Mutating a nanobody against methionine-tRNA ligase

A protein surface built mostly of β-strands offers a binder few obvious handholds. The site considered here, on methionine-tRNA ligase from a bacterium of the candidate phyla, set a small number of hydrophobic side chains among many polar and acidic ones. The chemical problem was to cover nonpolar surface while finding partners for the polar groups that binding would take away from water. None of the binders described here was made or assayed, and their structures and binding effects are all computed predictions.

The target sequence, possibly a single domain of the enzyme, was: MKPLITYDDFAKLDIRVGTVINCEEKEGSEKLLRLTVDFGEHGMRNILSGIKKWYKPSDLIGKQFVFVFNLAPRKMMGEESEGMILAAEGKKPQPLKPKSKVPPGAPIL

The starting binder, a nanobody of 114 residues, was: QVQLVESGGGLVQAEGSLRLSCLVSGDTSNINVIGWYRQAPGKQREFVARIEKDGTTKYADSVRGRFTISKDNSKKTLYLQMGSLQPEDTAVYYCRLFAKGSYWGQGTQVTVSS

Backbone model:
Amino acid sequence: MKPLITYDDFAKLDIRVGTVINCEEKEGSEKLLRLTVDFGEHGMRNILSGIKKWYKPSDLIGKQFVFVFNLAPRKMMGEESEGMILAAEGKKPQPLKPKSKVPPGAPIL
Amino acid sequence: QVQLVESGGGLVQAEGSLRLSCLVSGDTSNINVIGWYRQAPGKQREFVARIEKDGTTKYADSVRGRFTISKDNSKKTLYLQMGSLQPEDTAVYYCRLFAKGSYWGQGTQVTVSS
């Protein structure tokens, strides 16, 4: 179990809803999908996610999910990833979604 | 492989205008989105404007009505027409393209004096 944090610690996270406007399989990867994600007035991000085993691009395109927006960029197989999709852990990871459609870039409180 | 080269930056007085260009070279057949970002001193890089594959344009609220994004496919050039410039528009302006991955240009400086 992770230790307790303060509200100030939580407030350091920038978590936002993004709309996946394109999705492709990462060339040469068994694990990675490339997401082109619209965050509205905050622009677009290139985000890599290791969910290829369970999801194909058509499962994600046009849909909204929840992302960590201020994660420092990371290189994954030589390509920069600018955020992270949040998903419930399990046999098949379940990307988190807003209950109904919201403006791209909507913050999560 | 794609390369982006910005030009057209410079010093301009407040209320003035500038036109930025971004020359795109390499494989342009799979462009999903192309646009402009900017970074002012001491600030994070922020979205300015984009053109999506279907021709849809989008703008940040701070520039809507003052800036116009366009492209000339025959010249492989993206443009940003900037009008009614204010000192807060001072920044390095970057072209960014989304295809297989994303690509940044090196940036062009725009300085708006009062």

Residues are numbered sequentially along each chain, without an antibody numbering scheme. In the starting model, the binder's Val33 (CDR1), Arg50 (CDR2) and Phe98 (CDR3) all lay against target Met44, while its Tyr37 and Arg96 made hydrogen bonds to the backbone of that methionine. Framework Phe47 covered target Glu41, His42 and Gly43. Binder Arg50 and Arg96 formed salt bridges with target Asp38 and Glu82, respectively, whereas binder Glu52 and Asp61 sat near like charges, target Asp38 and Glu41. Each mutant was made from, and compared with, the best design so far, called the incumbent.

Mutant 1. On mutation of asparagine 32 to isoleucine, affinity for the target was predicted to increase. In CDR1, Asn32 had only grazed target Asn22 and Glu24, whereas Ile32 rested firmly against Asn22. A branched hydrocarbon can cover the face of a polar residue without needing a hydrogen-bond partner of its own, which probably made it the better fit here. This mutant became the incumbent.

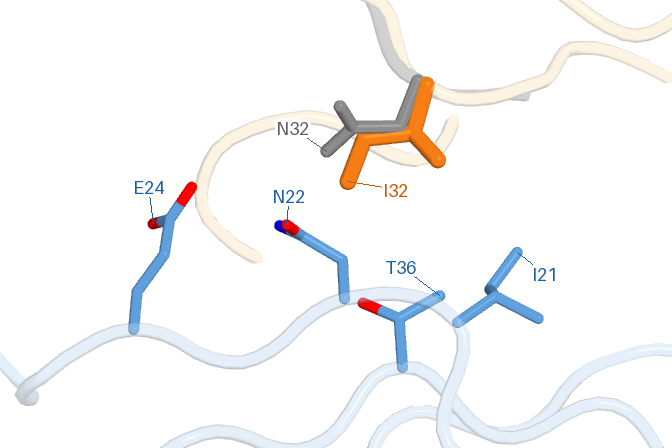
Asparagine 32 to isoleucine beside target Ile21, Asn22, Glu24 and Thr36, with the old side chain in gray, the new one in orange and target residues in blue. The close-ups each come from a single predicted structure, whose polar contacts are dashed; the discussion ignores those that don't recur across predictions.

Mutant 2. Introducing isoleucine 32 to threonine and alanine 99 to threonine decreased the binder's predicted affinity. Thr32 leaned on target Ile21 in place of Asn22, while CDR3 position 99 merely brushed target Glu24 before and after. Threonine keeps the branching of isoleucine but is smaller and more polar, so a poorer hydrophobic contact at position 32 was a plausible cause, although the two mutations were not separated. The incumbent stayed.

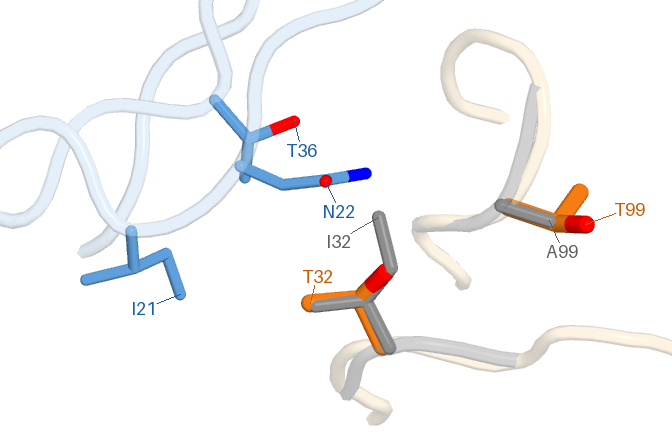
Isoleucine 32 to threonine and alanine 99 to threonine, with target Ile21, Asn22 and Thr36.

Mutant 3. Following arginine 50 to asparagine and glycine 101 to arginine, the binder was expected to bind more strongly. Asn50 gave up the salt bridge to target Asp38 and nearly all contact with Met44. In CDR3, Arg101 lay along target Arg34, which glycine had hardly reached; despite their like charges, two arginines can associate through their chains and flat guanidinium groups. Elsewhere, binder Lys58 took over the pairing with Asp38, Arg64 paired with target Glu41, and Lys100 settled against target Glu24. The gain could have come from either mutation or from this wider adjustment. Both mutations passed into the new incumbent.

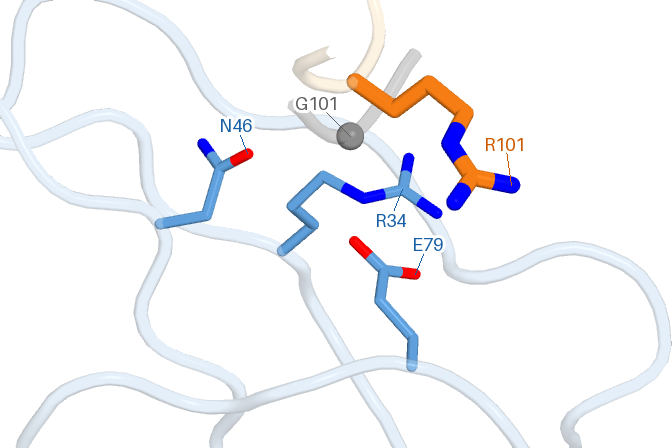
Glycine 101 to arginine, with target Arg34, Asn46 and Glu79.

Mutant 4. With aspartate 54 to serine and threonine 56 to aspartate, predicted affinity stayed about where it was. Neither CDR2 position had a lasting contact with the target, in its old form or its new one. The pair simply moved a negative charge along a loop outside the interface, and it was not kept.

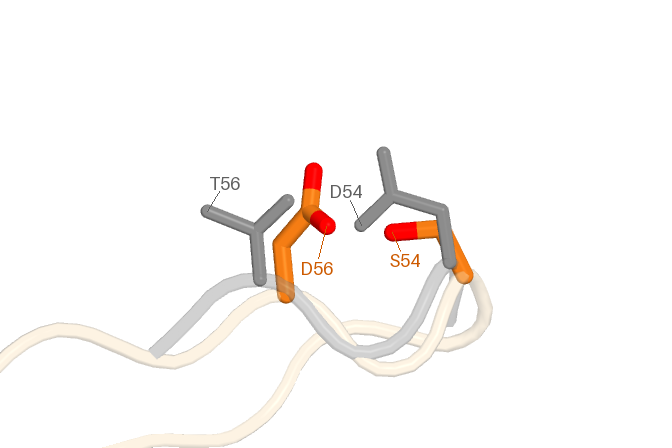
Aspartate 54 to serine and threonine 56 to aspartate, with no target residue near enough to be drawn.

Mutant 5. Introducing phenylalanine 98 to isoleucine greatly decreased the computed affinity. The ring of Phe98 had spanned target Thr36, Met44, Arg45 and Asn46, but Ile98 reached only Met44. Binder Glu52 also came against Met44, close to the like charge of target Asp38. Since isoleucine is itself hydrophobic, the result suggested that this position needed the breadth and flatness of a ring. The incumbent kept Phe98.

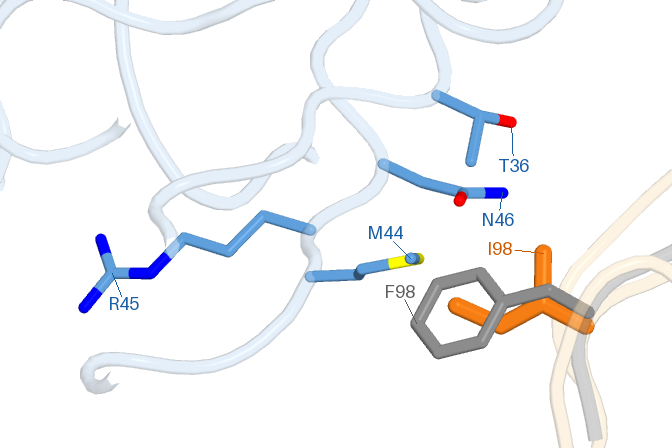
Phenylalanine 98 to isoleucine, with target Thr36, Met44, Arg45 and Asn46.

Mutant 6. Following valine 33 to tyrosine and arginine 96 to threonine, the binder was predicted to bind far more weakly. Val33 had touched target Met44, and Arg96 in CDR3 had supplied both a hydrogen bond to its backbone and the salt bridge to target Glu82. The mutant could not be placed reliably on the target, so its contacts were unknown. Tyrosine may have crowded the methionine, and threonine is too short and uncharged to stand in for arginine, but either or both could have been responsible. The pair was discarded.

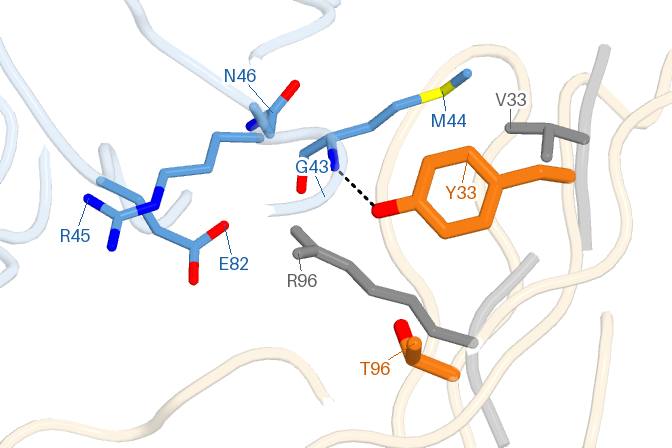
Arginine 96 to threonine and valine 33 to tyrosine, with target Gly43, Met44, Arg45, Asn46 and Glu82.

Mutant 7. On mutation of phenylalanine 98 to leucine, affinity was expected to fall sharply. Leu98 held target Met44 and Arg45 but let go of Thr36 and Asn46. Its neighbors shifted too: binder Ile32 moved from target Asn22 to Thr36, and Lys100 and Arg101 lost their packing against target Glu24 and Arg34. A new backbone hydrogen bond from binder Ala99 to Asn46, and contact between binder Glu52 and Met44, did not compensate. A second aliphatic side chain had thus failed to replace the ring, and the incumbent stood.

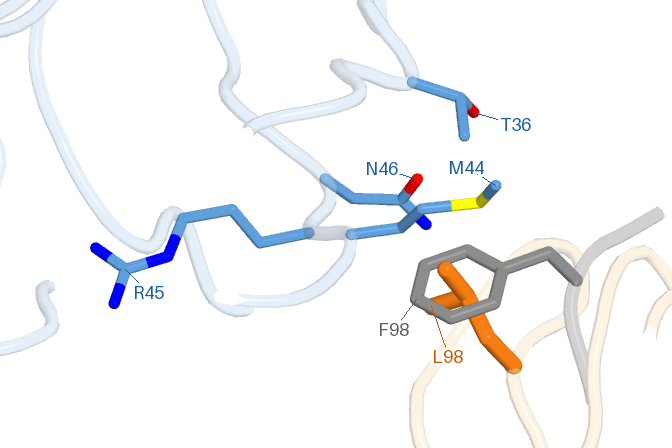
Phenylalanine 98 to leucine, with target Thr36, Met44, Arg45 and Asn46.

Mutant 8. Introducing valine 33 to leucine and serine 102 to histidine greatly decreased the predicted affinity. Leu33 still touched target Met44. In CDR3, Ser102 had made hydrogen bonds to target Asn46, one through the backbone, while His102 pressed against target Arg34 and Asn46 and bonded to Thr36 and Asn46. However, the binder lost the Arg64 salt bridge to target Glu41, the Arg96 bond to the Met44 backbone and the Phe98 contact with Asn46. One or both of the larger side chains may have won local contacts by displacing the rest of the interface. Neither was retained.

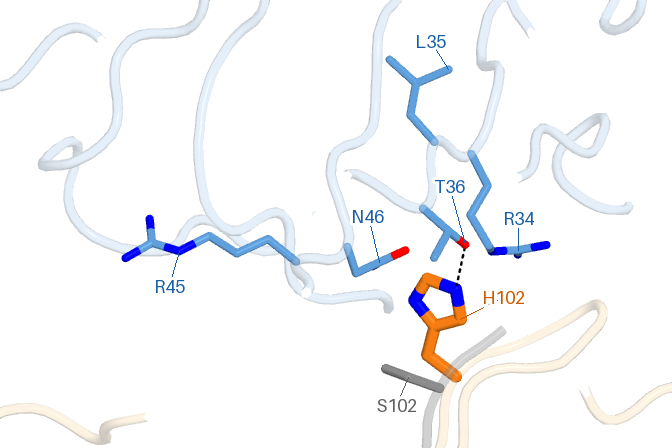
Serine 102 to histidine, with target Arg34, Thr36, Arg45 and Asn46.

Mutant 9. Following serine 102 to asparagine, the modelled binder bound about as strongly as before. Asn102 lacked the backbone hydrogen bond to target Asn46 but still bonded to that residue and also rested against it. The exchange of one polar side chain for a somewhat larger one appeared to be an even trade, and the incumbent was unchanged.

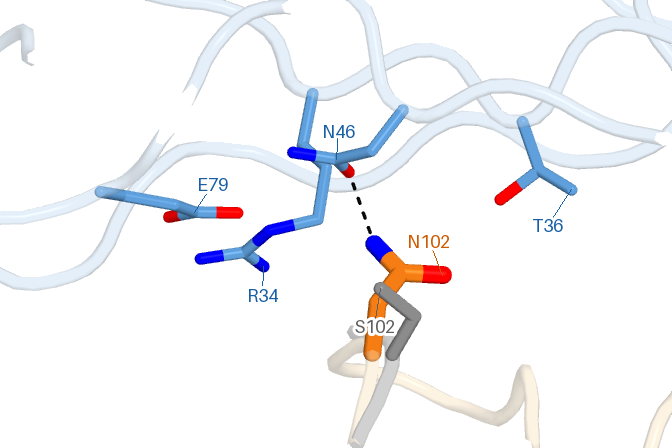
Serine 102 to asparagine, with target Arg34, Thr36, Asn46 and Glu79.

Mutant 10. With asparagine 50 to phenylalanine and phenylalanine 98 to leucine, affinity was predicted to drop steeply. Phe50 made a fuller contact with target Met44 than asparagine had, and binder Glu52 joined it there. Leu98 again reached only Met44 and Arg45, while binder Arg101 left target Arg34 and Ser102 lost its bonds to target Asn46. Leu98 alone had already caused a large predicted loss, and a ring supplied from CDR2 did not rescue it. The mutant was set aside.

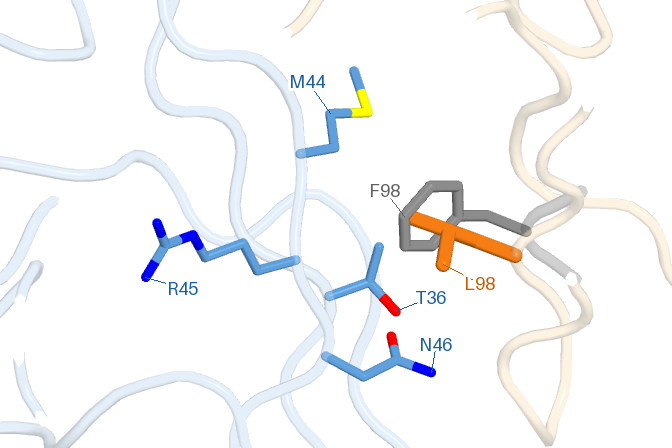
Phenylalanine 98 to leucine, with target Thr36, Met44, Arg45 and Asn46.

Mutant 11. Introducing lysine 58 to glutamine left the computed affinity essentially unchanged. This CDR2 residue exchanged its salt bridge with target Asp38 for contact with target Gly40 and Glu41, while binder Phe98 and Ser102 lost their interactions with target Asn46. Surface salt bridges often contribute little, because water solvates the separated charges well, and this one seemed replaceable. The incumbent retained Lys58.

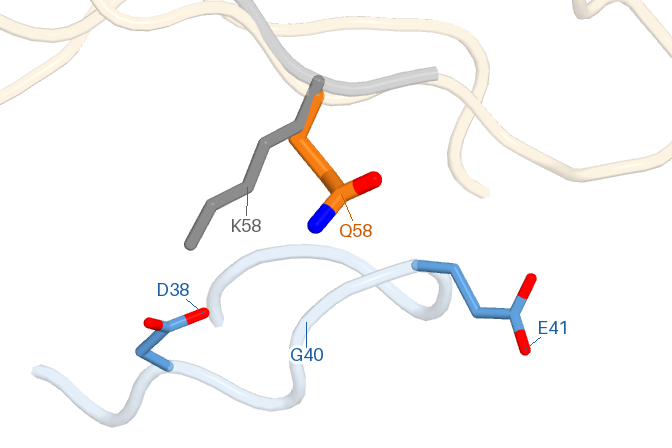
Lysine 58 to glutamine, with target Asp38, Gly40 and Glu41.

Mutant 12. Following isoleucine 31 to leucine and valine 33 to alanine, the binder was expected to bind more strongly. Position 31 made no persistent target contact with either side chain. Ala33, though smaller than valine, still touched target Met44, and binder Ile32 and Glu52 now reached the methionine as well. Against this, Glu52 approached target Asp38 and binder Phe98 lost target Thr36. Less bulk at position 33 may have let its neighbors close around Met44, which would fit the poor showing of the mutants carrying tyrosine or leucine there, but the position was never varied alone. Both mutations entered the new incumbent.

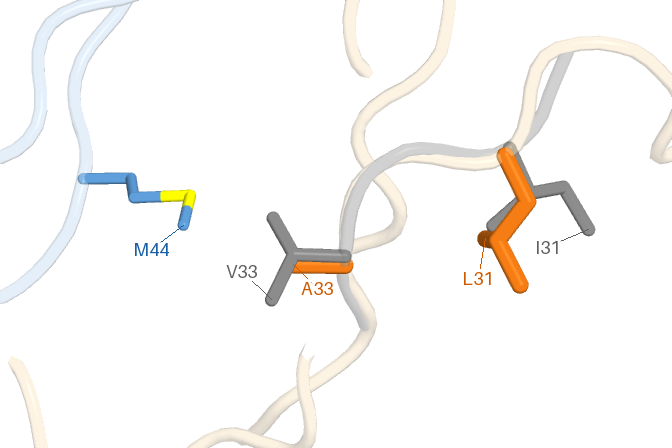
Valine 33 to alanine and isoleucine 31 to leucine, with target Met44.

Mutant 13. On mutation of glutamate 52 to isoleucine and tyrosine 59 to serine, both in CDR2, predicted affinity held roughly steady. Ile52 removed the like charge near target Asp38, but it scarcely reached target Met44, and binder Ile32 also slipped off the methionine. Position 59 only skimmed target Glu41 in either form. Relief of repulsion may have been offset by looser packing, and the incumbent stayed.

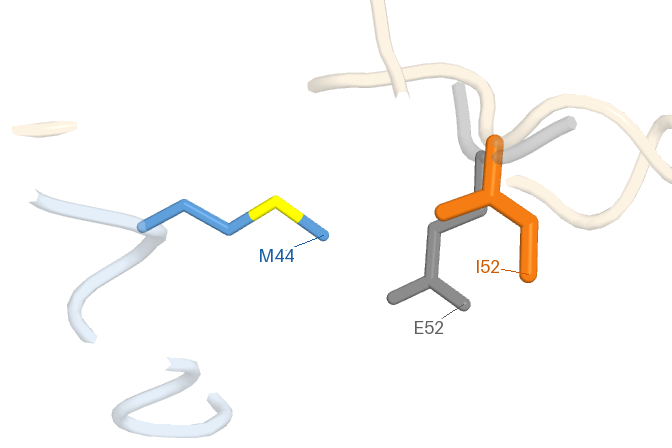
Glutamate 52 to isoleucine, with target Met44.

Mutant 14. Introducing lysine 100 to histidine and arginine 101 to asparagine decreased the predicted affinity. Lys100 had lain against target Glu24 and made a backbone hydrogen bond to target Arg34, whereas His100 offered only a hydrogen bond to Glu24. Asn101 kept contact with Arg34 and added a bond to target Asn46. Binder Ser102 lost its backbone bond to Asn46, and Ile32 lost target Met44. Removing two positive charges beside an acidic surface may have contributed, as may a shift of the CDR3 backbone, but the share of each mutation was unresolved. Neither was carried forward.

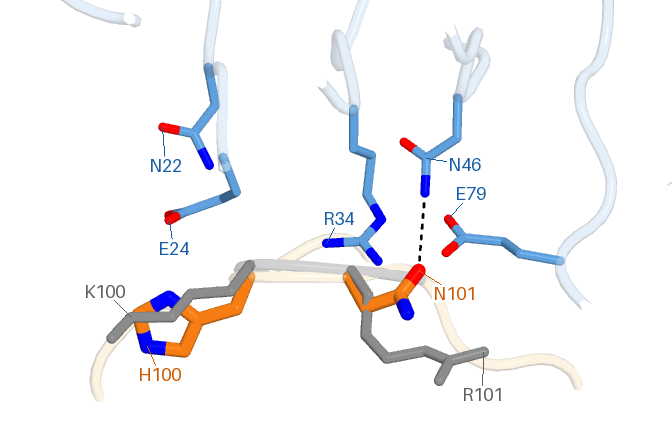
Arginine 101 to asparagine and lysine 100 to histidine, with target Glu24, Arg34, Asn46 and Glu79.

Mutant 15. Following arginine 101 to glycine, a return to the starting residue, the binder was computed to bind more weakly. Gly101 had only glancing contact with target Arg34, Asn46 and Glu79. Binder Ser102 again lost its backbone bond to Asn46, and Ile32 its contact with target Met44. This single reversion indicated that Arg101 was useful in its own right, perhaps by covering Arg34 or by making the loop less flexible than glycine does. Arginine remained.

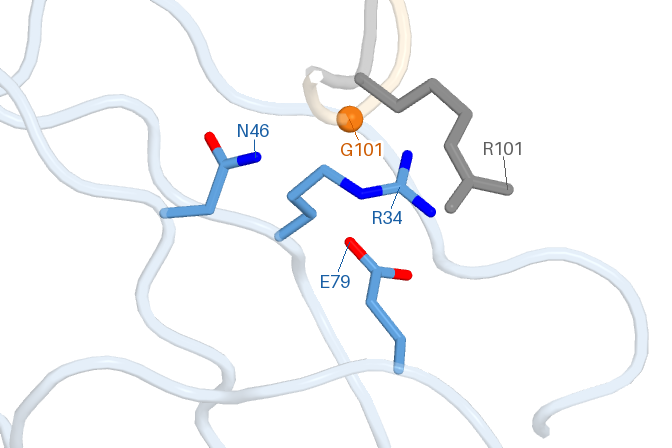
Arginine 101 to glycine, with target Arg34, Asn46 and Glu79.

Mutant 16. With arginine 101 to threonine, affinity was expected to stay much the same. Thr101 still rested on target Arg34, and the binder's own framework Arg45 gained a salt bridge to target Glu80. Taken with the glycine result, this suggested that position 101 needed a side chain against Arg34 more than it needed length or charge. The incumbent was not displaced.

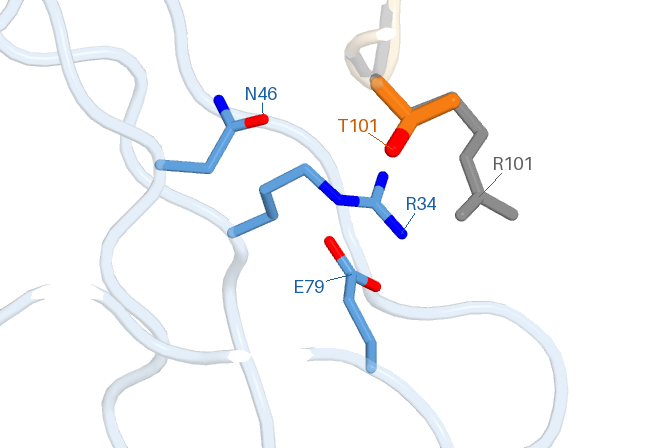
Arginine 101 to threonine, with target Arg34, Asn46 and Glu79.

Mutant 17. Introducing phenylalanine 98 to tyrosine and alanine 99 to leucine decreased the modelled affinity. Tyr98 stayed on target Met44 and bonded to its backbone, but no longer covered target Arg45 and Asn46. Leu99, like alanine, remained at the fringe near target Asn22, and binder Ile32 lost Met44. Satisfying the added hydroxyl may have drawn the ring out of position, although an effect of Leu99 could not be excluded. The pair was rejected.

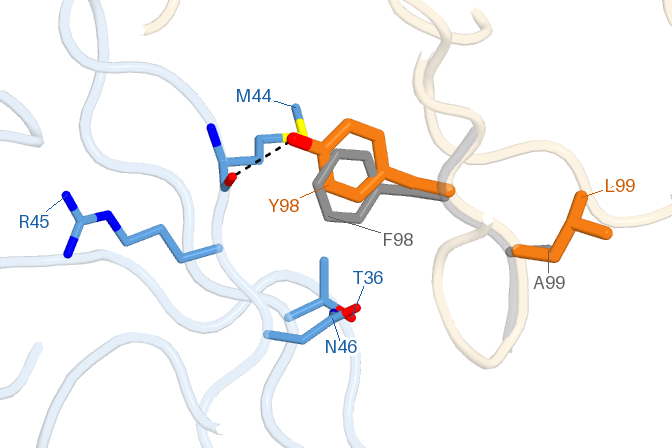
Phenylalanine 98 to tyrosine and alanine 99 to leucine, with target Thr36, Met44, Arg45 and Asn46.

Mutant 18. Following serine 102 to leucine, the binder was predicted to bind about as strongly as before. Leu102 replaced the hydrogen bonds to target Asn46 with simple packing. Binder Arg45 gained salt bridges to target Glu80 and Glu82, Arg64 lost its bridge to target Glu41, Glu52 moved away from target Asp38, and Phe98 exchanged Asn46 for target Thr36. These changes apparently balanced, so neither small size nor hydrogen bonding seemed essential at position 102. Serine was kept.

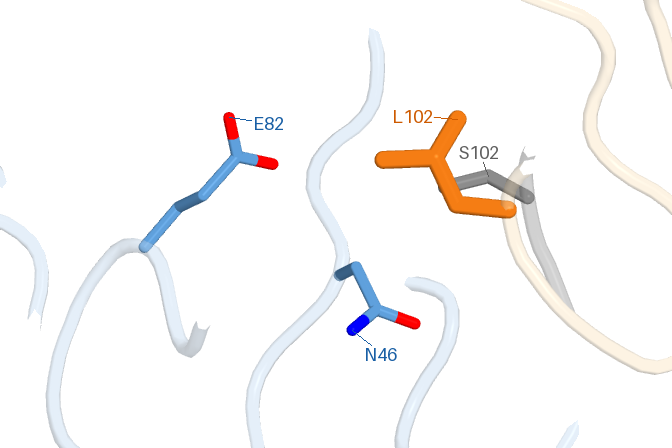
Serine 102 to leucine, with target Asn46 and Glu82.

Mutant 19. On mutation of tyrosine 59 to isoleucine and phenylalanine 98 to tyrosine, affinity was expected to decrease. Position 59 remained in marginal contact with target Glu41. Tyr98 once more bonded to the backbone of target Met44 while abandoning Arg45 and Asn46, and binder Ile32 again lost the methionine. The same pattern with a different companion mutation made tyrosine 98 the likelier cause, though it was never tried alone. The incumbent stood.

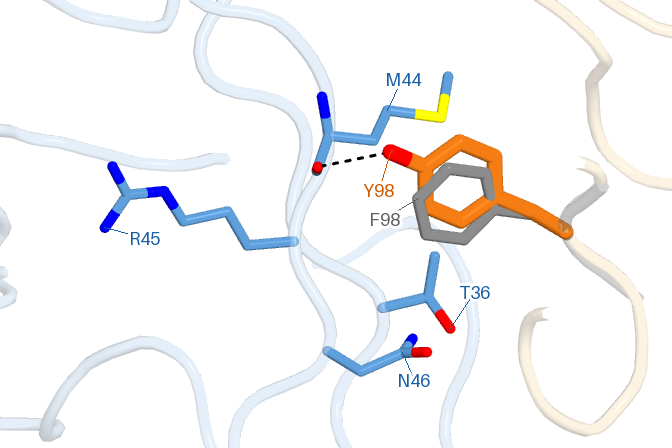
Phenylalanine 98 to tyrosine, with target Thr36, Met44, Arg45 and Asn46.

The best design overall was mutant 12, which differed from the start by Leu31, Ile32, Ala33, Asn50 and Arg101. It was predicted to bind far more strongly than the starting nanobody, and its interface was modelled with confidence.

Its sequence was: QVQLVESGGGLVQAEGSLRLSCLVSGDTSNLIAIGWYRQAPGKQREFVANIEKDGTTKYADSVRGRFTISKDNSKKTLYLQMGSLQPEDTAVYYCRLFAKRSYWGQGTQVTVSS

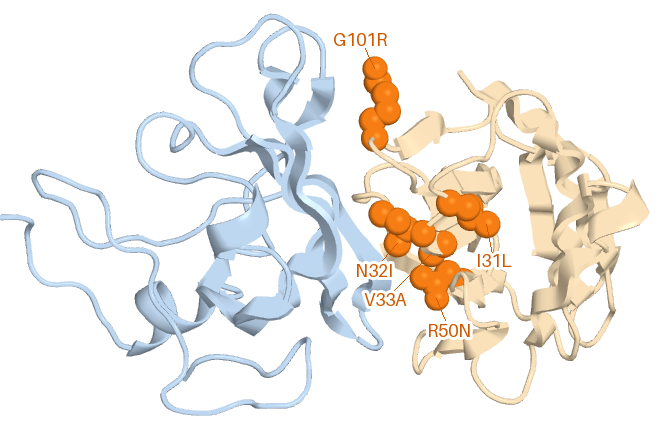
The whole final complex, with the target in pale blue, the binder in pale orange and the side chains that differ from the start as orange spheres.

The predictions favored a binder that enclosed target Met44 and covered the strand residues beside it. The clearest requirement was phenylalanine at binder position 98, lying across target Met44, Arg45 and Asn46. Next came a hydrophobic isoleucine at 32, against target Ile21, Asn22 and Met44, and a side chain at 101, whether arginine or threonine, against target Arg34. A small residue at 33 was probably preferred, on the evidence of paired mutations only.

Around this core, the favored design set basic residues against the target's acids: Arg96 with Glu82, Lys100 with Glu24, Arg64 with Glu41 and Lys58 with Asp38, the last of these replaceable by glutamine. Binder Tyr37 and Phe47 held the target stretch from Glu41 to Met44 but were never varied. Position 102 accepted serine, asparagine or leucine, and the paired changes at 54 and 56, and at 52 and 59, made little difference. The predictions argued most firmly against aliphatic residues at 98, and also against glycine at 101. With less certainty, they argued against tyrosine at 98, added bulk at 33, and mutants that gave up Arg96 or Lys100.